# An antibody Fv against a Sphingomonas helix-turn-helix transcriptional regulator

Target, the Sphingomonas regulator: MVNFPRQQEDFVTLSEREREVLQCIAGGLSSKQCAQQLGIAPRTVERHVENLRNKLNAKNKPHLVAKALAGGHL

Starting Fv, heavy and light variable domains: VH: EVQLQESGPSLVKPSQTLSLTCSVTGDSITLLTWNWIRKFPGNKLEYMGYIFVRGIKSYNPSLESRISITRDTSKNQYYLQLNSVTTEDTATYFCARNLTMSTLGYWGQGTTLTVSS VL: QAVVTQESALTTSPGETVTLTCRSSTGAITEDNYANWVQEKPDHLFTGLIGGTSNRVPGVPARFSGSLIGDKAALTITGAQTEDEAIYFCALRFRGLWVFGGGTKLTVL

The predicted pose of the binder on its target:
Amino acid sequence: MVNFPRQQEDFVTLSEREREVLQCIAGGLSSKQCAQQLGIAPRTVERHVENLRNKLNAKNKPHLVAKALAGGHL
Amino acid sequence: EVQLQESGPSLVKPSQTLSLTCSVTGDSITLLTWNWIRKFPGNKLEYMGYIFVRGIKSYNPSLESRISITRDTSKNQYYLQLNSVTTEDTATYFCARNLTMSTLGYWGQGTTLTVSS
Amino acid sequence: QAVVTQESALTTSPGETVTLTCRSSTGAITEDNYANWVQEKPDHLFTGLIGGTSNRVPGVPARFSGSLIGDKAALTITGAQTEDEAIYFCALRFRGLWVFGGGTKLTVL
């Protein structure tokens, strides 16, 4: 049973990798710094950022963080 | 190589606050994920939570009303505070660092804390 | 909350291949659960072995490997050695939280 969330973002499911990338962005890390933390390529981080922005309907990284906070993902 | 060392009291009374320190050498705590884990009598492990870059935190929901994880980057230490303890909080407490965010790589020696009247 | 289940004990002999398993009450374990394997030796000596299902921690001997087999996560020790006698815990990631199994005591005789 899926509960109706207060915002669209509340019922969005993030993969563990997307969750990790989101934490890095919220921590103020660049895509390169995030890539180093995760042990993956910077291009892969950018793909996850794009996926996160699409999932949470965010225009940029600051907007993504704001959306994630409002949706309980941080 | 990175070393983690837990320290704090070995005995706390019920209803008091448990406070532990993890001292880290060989790496800076400003990056990566720094965890607290406890092992109960009977070999049950419980993940308690972590602190991450710029102080971002996440806690086990079962502890969320009582737990606080903080850090002091100038001392290269991070801390566990657990309020309103009961005898069920008696455990060996470990600090641990991730190798990557998906891998719990390095563990401290553990410190045993007993909650008893 | 998810329950993570492991064999309570297994016995093997030096040189044998042994596989420890880890099961989740929530269903099939996937790569998104980041299965970890951690070794405990006497007096609370914990060492990370495997994370992210199959990624060996640097310094861990190549005889330790991790995988998914069916619905379970598995730790395989190829050519077990006497010093591998220990308790092995699996940990699975659920929404940013690790959940540990009960541990498997491996005896090497």

The site comprises target helix residues E16, R17, R19, E20, Q23, C24, A26, G27, Q37 and L38, with loop residues S15, G28, L29 and G39. The light chain faces the charged stretch from S15 to E20, and the heavy chain covers the mostly uncharged surface beyond it.

All structures and binding outcomes here come from computation, and none has been tested by experiment. Numbering runs sequentially along each chain and follows no antibody scheme. Binder residues are marked heavy or light, and unmarked residues belong to the target.

## The CDR1 loops

With light Y34H applied, predicted binding is greatly enhanced. The CDR-L1 tyrosine lies against E16 and E20 and hydrogen-bonds to R17 and E20, whereas histidine touches and hydrogen-bonds to E20 alone. Nearby, light D32 gains a hydrogen bond to the R17 backbone, and its charge no longer sits close to that of E16. The smaller ring may let the loop settle more comfortably. The mutation is carried forward.

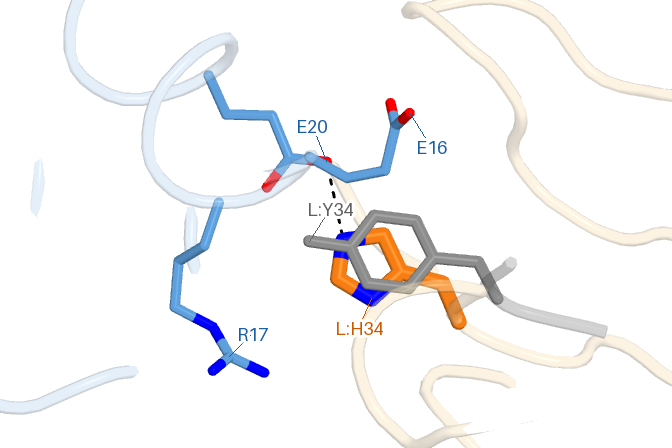
Light Y34H beside E16, R17 and E20, with the old side chain in gray, the new one in orange and target residues in blue. The close-ups each come from a single predicted structure, whose polar contacts are dashed; some don't hold up in repeat predictions, and the text doesn't count them.

Set against the best design so far, the heavy L32D mutant is predicted to bind tighter. Leucine in CDR-H1 rests on Q37 and hydrogen-bonds to it through the backbone. Aspartate bonds to Q37 with its side chain, and a carboxylate is plausibly a better partner for that amide. The gain comes even though light R93 loses its salt bridge to E20 and light D32 again approaches the charge of E16. This mutation is kept too.

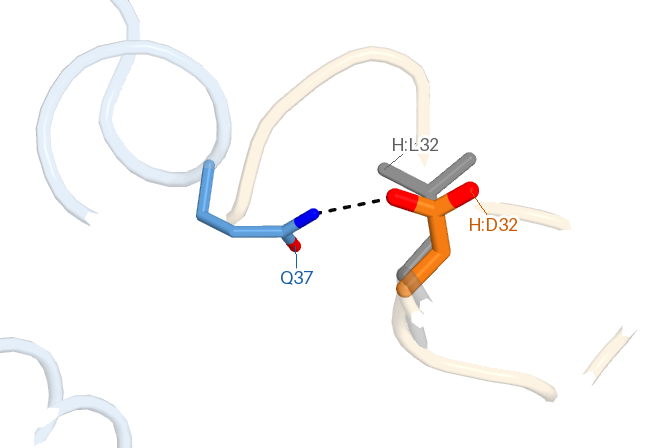
Heavy L32D next to target Q37.

## The light chain at E16 and E20

Mutant light R93Y is predicted to be strongly affinity-lowering. Tyrosine still leans on E16 but cannot replace the salt bridge that this CDR-L3 arginine makes there. Light D32 also loses its hold on S15 and the E16 backbone, and heavy M101 no longer rests against Q37. A positive charge seems to matter beside this acidic patch, and the arginine stays.

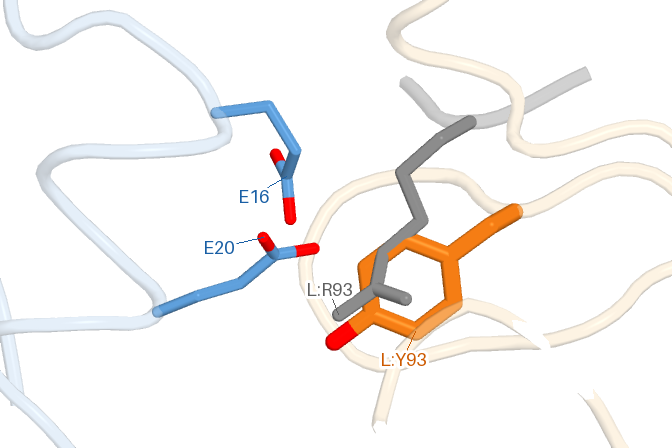
Light R93Y with target E16 and E20.

For the mutant combining light D32Q, light H34N and light R93L, computed affinity falls sharply. Glutamine keeps the hydrogen bond to the E16 backbone but gives up S15 and the R17 backbone. Asparagine still bonds to E20, and leucine touches E16 without a salt bridge. Losing the arginine's charge would fit the previous result, but the effects cannot be separated. None of these mutations is kept.

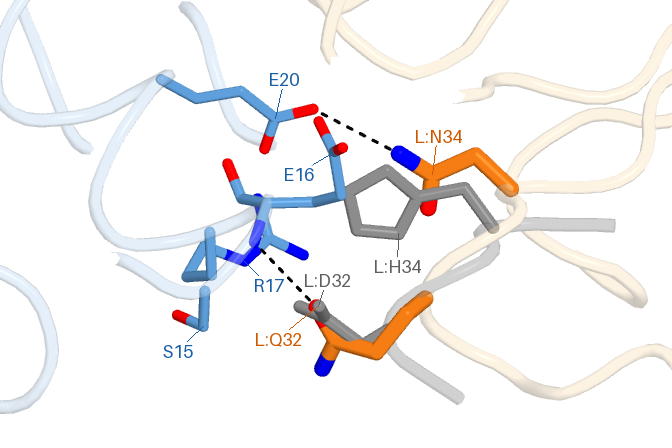
Light D32Q and light H34N beside target S15, E16, R17 and E20.

## CDR-H3 and the surroundings of E20

With heavy M101G applied, modelled binding is greatly reduced. The CDR-H3 methionine reaches across E20, Q37 and L38, and its backbone hydrogen-bonds to that of Q37. The mutant cannot be placed reliably on the target, so its contacts are unknown. Glycine probably removes a central nonpolar anchor and loosens the loop. Methionine stays.

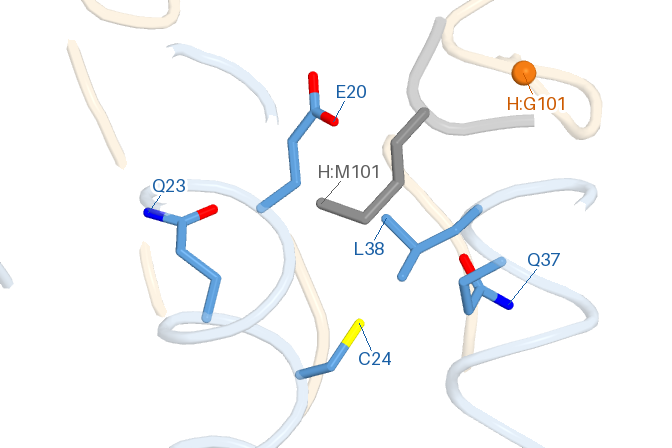
Heavy M101G laid onto the earlier design's pose, with target E20, Q23, C24, Q37 and L38.

Compared with the best design so far, the mutant carrying heavy I56L, light H34Q and light F94Y is expected to bind tighter. The mutated positions change little: heavy L56 still sits against A26, light Q34 keeps the hydrogen bond to E20, and light Y94 only grazes E16, as phenylalanine does. Around them, heavy M101 gains contact with C24, the heavy S102 backbone bonds to E20, and light R93 recovers its salt bridge to E20. A better fit around E20 may explain the gain, though no single mutation can take the credit. All three are carried forward.

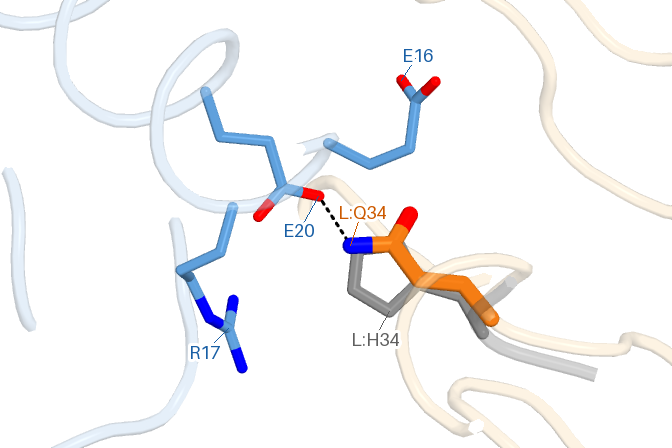
Light H34Q with target E16, R17 and E20.

## The light-chain loops along S15 to E20

Mutant light Q34M is predicted to be roughly affinity-preserving. Methionine trades the hydrogen bond to E20 for close contact with E16, R17 and E20. Light R93 adds a salt bridge to E16, light D32 bonds to the R17 backbone and escapes the charge of E16, and heavy F52 reaches Q37. These gains may offset the lost bond, which appears dispensable. Glutamine stays.

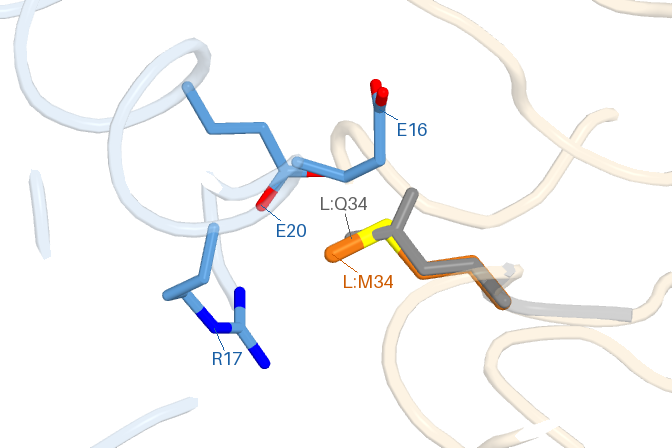
Light Q34M beside target E16, R17 and E20.

For the light D32S mutant, predicted affinity falls relative to the best design so far. Aspartate fits against S15 and E16 and accepts a hydrogen bond from the E16 backbone, while serine hardly reaches E16. That fit seems worth more than relief from the neighbouring negative charge. New contacts from heavy F52 to Q37 and from heavy R54 to the G27 backbone do not compensate, and the mutation is dropped.

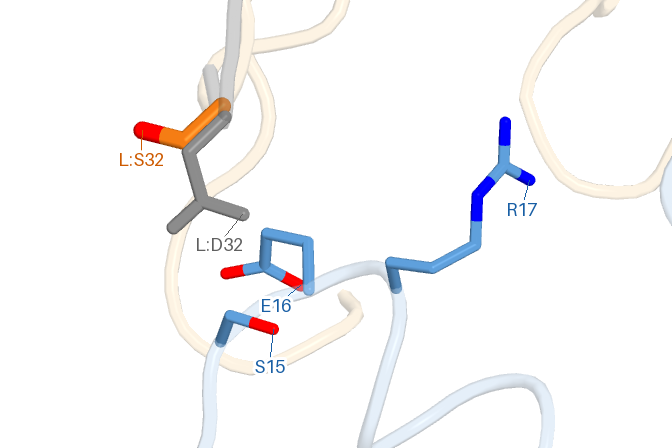
Light D32S with target S15, E16 and R17.

With light R95E applied, computed binding is about maintained. The arginine sits close to the like-charged R19, so reversing its charge might look helpful. Glutamate, however, forms no salt bridge. It keeps the same contact with R19 and the same backbone hydrogen bond to E16, while heavy D32 adds a backbone bond to Q37. Charge seems to count for little here, and the design is left as it is.

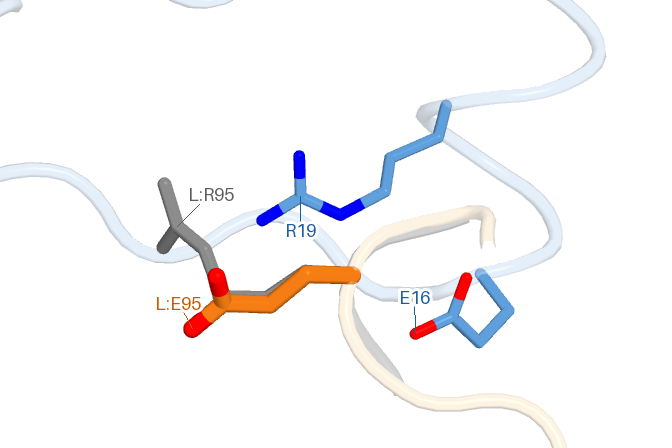
Light R95E with target E16 and R19.

## The heavy-chain face and its neighbours

Against the best design so far, the mutant with heavy L56R, light D32W and light Y94P is predicted to bind far more weakly. No trustworthy complex emerges. Arginine puts a long, charged side chain where leucine meets A26, tryptophan replaces the small acceptor at the E16 backbone, and proline may distort CDR-L3, although the tyrosine it replaces scarcely meets the target. Any of these could be responsible, and all are discarded.

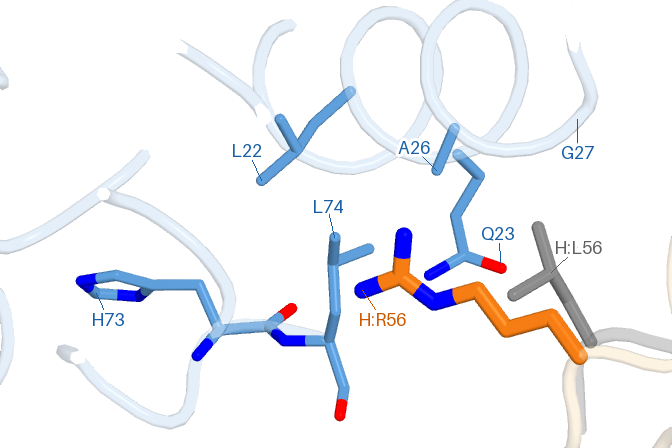
Heavy L56R laid onto the earlier design's pose, with target L22, Q23, A26, G27, H73 and L74.

The combination of heavy D32W, heavy Y50S and heavy V53I is modelled as strongly affinity-lowering. Beforehand, heavy D32 hydrogen-bonds to Q37, heavy Y50 hydrogen-bonds to Q23, and heavy V53 nestles against G27 and L29. The mutant's placement is too uncertain to interpret. Lost bonds to the glutamines and added bulk are both plausible causes. The set is not kept.

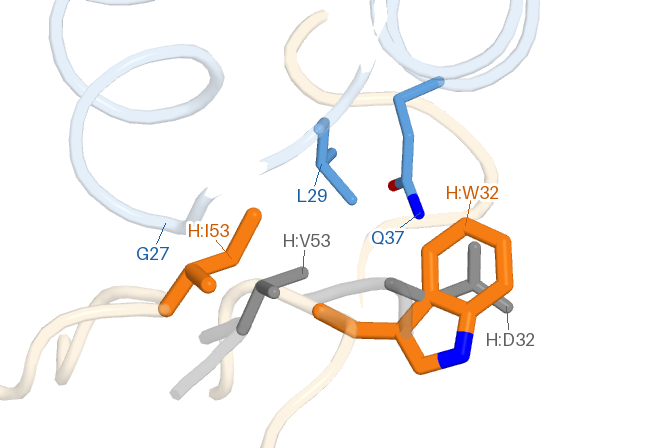
Heavy V53I and heavy D32W with target G27, L29 and Q37.

For the heavy M101Y mutant, expected affinity drops steeply. Methionine by now lies among E20, C24, Q37 and L38. With tyrosine, the Fv adopts a different pose in which the ring meets Q33 and Q36. Taken with the glycine result, this suggests a space that needs filling and suits a flexible chain better than a broad, rigid ring. Methionine is retained.

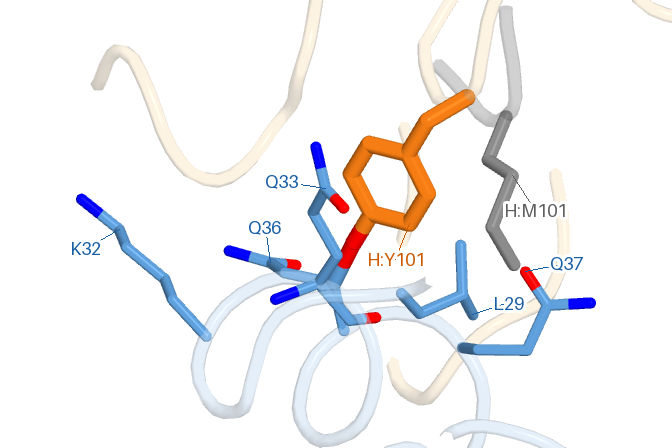
Heavy M101Y, with the old binder laid onto the new pose, near target L29, K32, Q33, Q36 and Q37.

## Backbone hydrogen bonds around E16 and E20

With light R95K applied, predicted binding is essentially unchanged. Lysine, like arginine and glutamate, lies against R19 and bonds to E16 through its backbone. The close approach of like charges disappears without evident benefit, which supports the idea that this position works mainly through its main chain. Arginine stays.

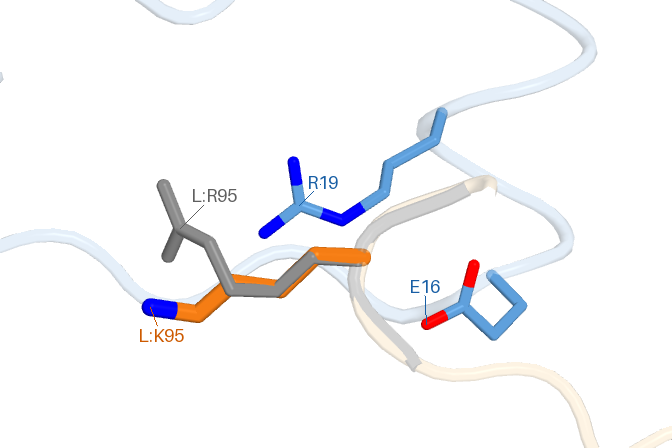
Light R95K beside target E16 and R19.

Next to the best design so far, the light G96Y mutant is computed to bind more weakly. Tyrosine keeps glycine's backbone bond to E16, reaches R19 and Q23, and hydrogen-bonds to the H73 backbone. Heavy F52, heavy L56 and light R95 also gain contacts, but heavy S102 loses its backbone bond to E20. The added contacts do not explain the decline, which may reflect loop strain or a poorer fit at E20. Glycine is retained.

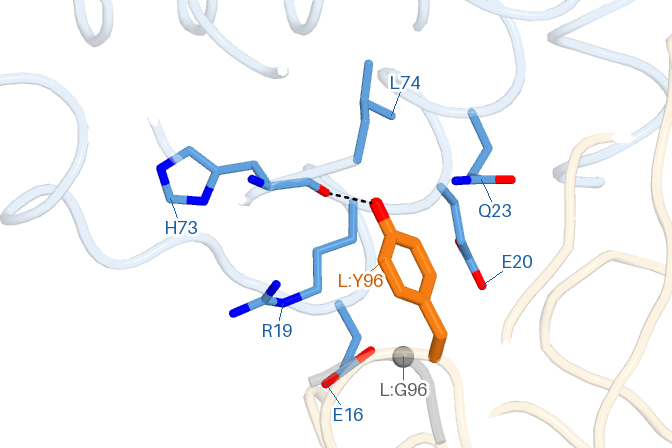
Light G96Y with target E16, R19, E20, Q23, H73 and L74.

Mutant light D32Y is predicted to lower affinity greatly. Aspartate tucks against S15 and the E16 backbone, whereas the tyrosine mutant yields no dependable binding geometry. The ring is probably too large to accept a hydrogen bond in the same place. Since serine also loses ground, small size alone does not seem sufficient. Aspartate stays.

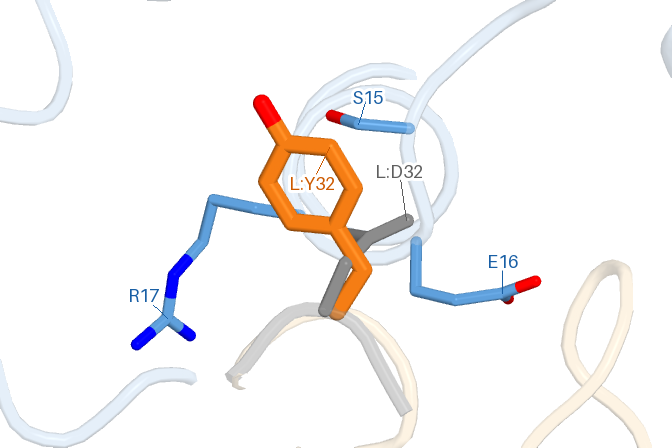
Light D32Y laid onto the earlier design's pose, with target S15, E16 and R17.

For the mutant with heavy R54Y, heavy S102R and light D32Y, modelled affinity falls far below that of the best design so far. The original residues contact G27, E20 and the S15–E16 segment respectively, and the new complex is too uncertain to show what replaces those contacts. Light D32Y causes a large predicted loss by itself, so this says little about the heavy-chain mutations. None is carried forward.

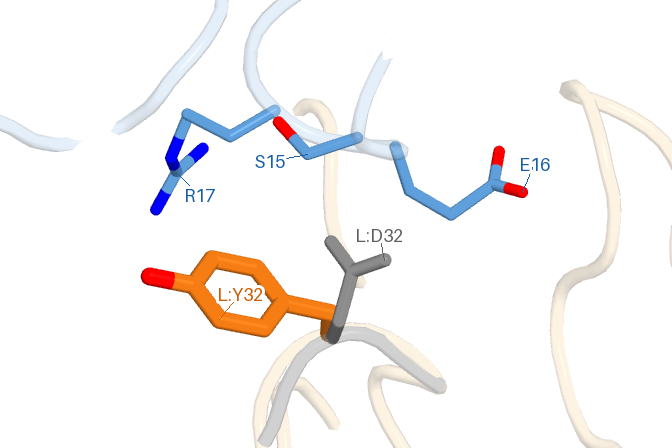
Light D32Y in the combined mutant, laid onto the earlier design's pose beside target S15, E16 and R17.

## CDR-H2 over Q23 to L29

With heavy V53W applied, binding is expected to be much reduced. Tryptophan keeps valine's contacts with G27 and L29 and extends to Q33, so the contacts alone do not account for the loss. G27 has no side chain and allows a close approach, which a bulky indole may hinder. Valine is retained.

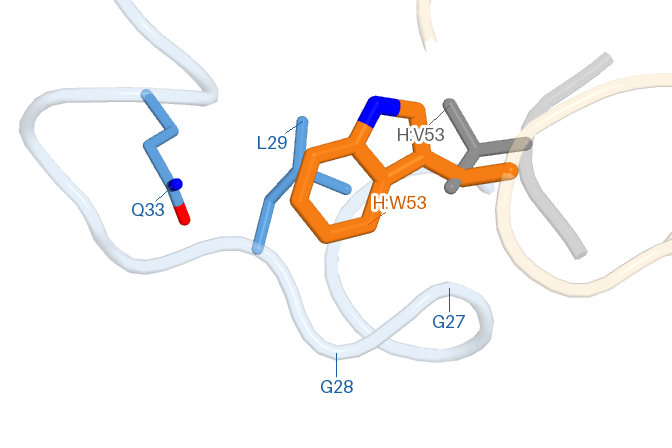
Heavy V53W with target G27, G28, L29 and Q33.

Relative to the best design so far, the heavy F52R mutant is predicted to bind much more weakly. Phenylalanine covers Q23 and C24, and with arginine the Fv finds no convincing position on the target. A flexible, charged side chain is probably a poor substitute for a flat ring on this uncharged patch. The mutation is dropped.

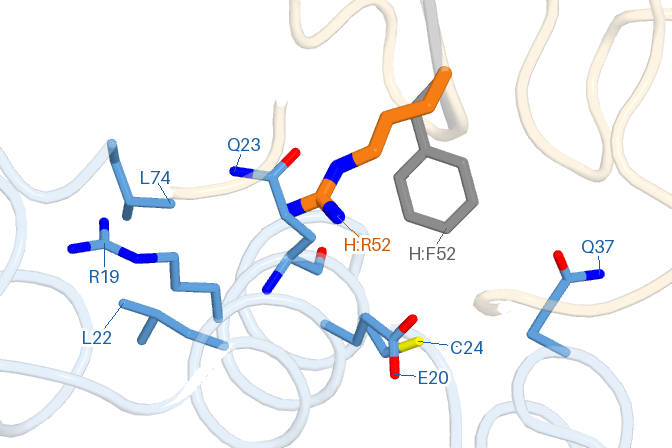
Heavy F52R laid onto the earlier design's pose, with target R19, E20, L22, Q23, C24, Q37 and L74.

## The whole interface

The best design overall carries heavy L32D, heavy I56L, light Y34Q (reached by way of histidine) and light F94Y. It is predicted to bind far better than the starting Fv, and its interface is modelled with confidence.

Final design: VH: EVQLQESGPSLVKPSQTLSLTCSVTGDSITLDTWNWIRKFPGNKLEYMGYIFVRGLKSYNPSLESRISITRDTSKNQYYLQLNSVTTEDTATYFCARNLTMSTLGYWGQGTTLTVSS VL: QAVVTQESALTTSPGETVTLTCRSSTGAITEDNQANWVQEKPDHLFTGLIGGTSNRVPGVPARFSGSLIGDKAALTITGAQTEDEAIYFCALRYRGLWVFGGGTKLTVL

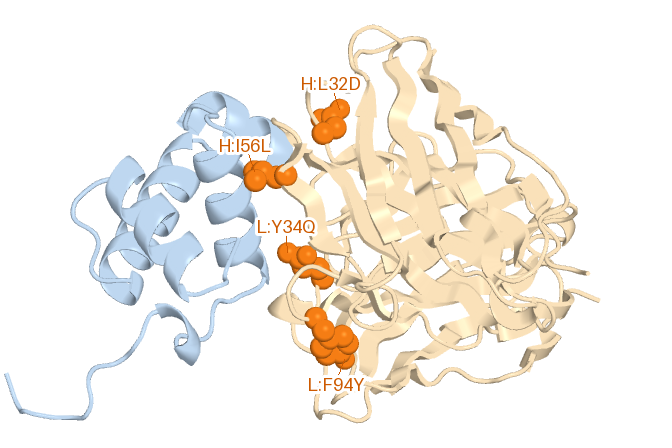
The whole final complex, with the target in pale blue, the binder in pale orange and side chains that differ from the start as orange spheres.

On the light chain, the predictions favor a positive charge at light R93, facing E16 and E20, and a short hydrogen-bond acceptor at light D32, facing the E16 backbone. Light position 34 appears to prefer something less bulky than tyrosine, with glutamine and methionine doing about equally well. Light positions 95 and 96 bond to E16 through their backbones. The former tolerates either charge, while the latter does better as glycine than as tyrosine.

On the heavy chain, they favor the flexible, nonpolar heavy M101 among E20, C24, Q37 and L38, the ring of heavy F52 over Q23 and C24, the compact heavy V53 against G27 and L29, and the polar heavy D32 at Q37. Heavy L56 and light Y94 belong to a favorable combination, but their separate value is unknown.

The predictions argue against large rings at light 32, heavy 53 and heavy 101, against trimming light 32 or heavy 101, against arginine at heavy 52, and against removing the charge at light 93. Extra contacts do not by themselves improve predicted binding here, and side chains sized to the available space generally fare best.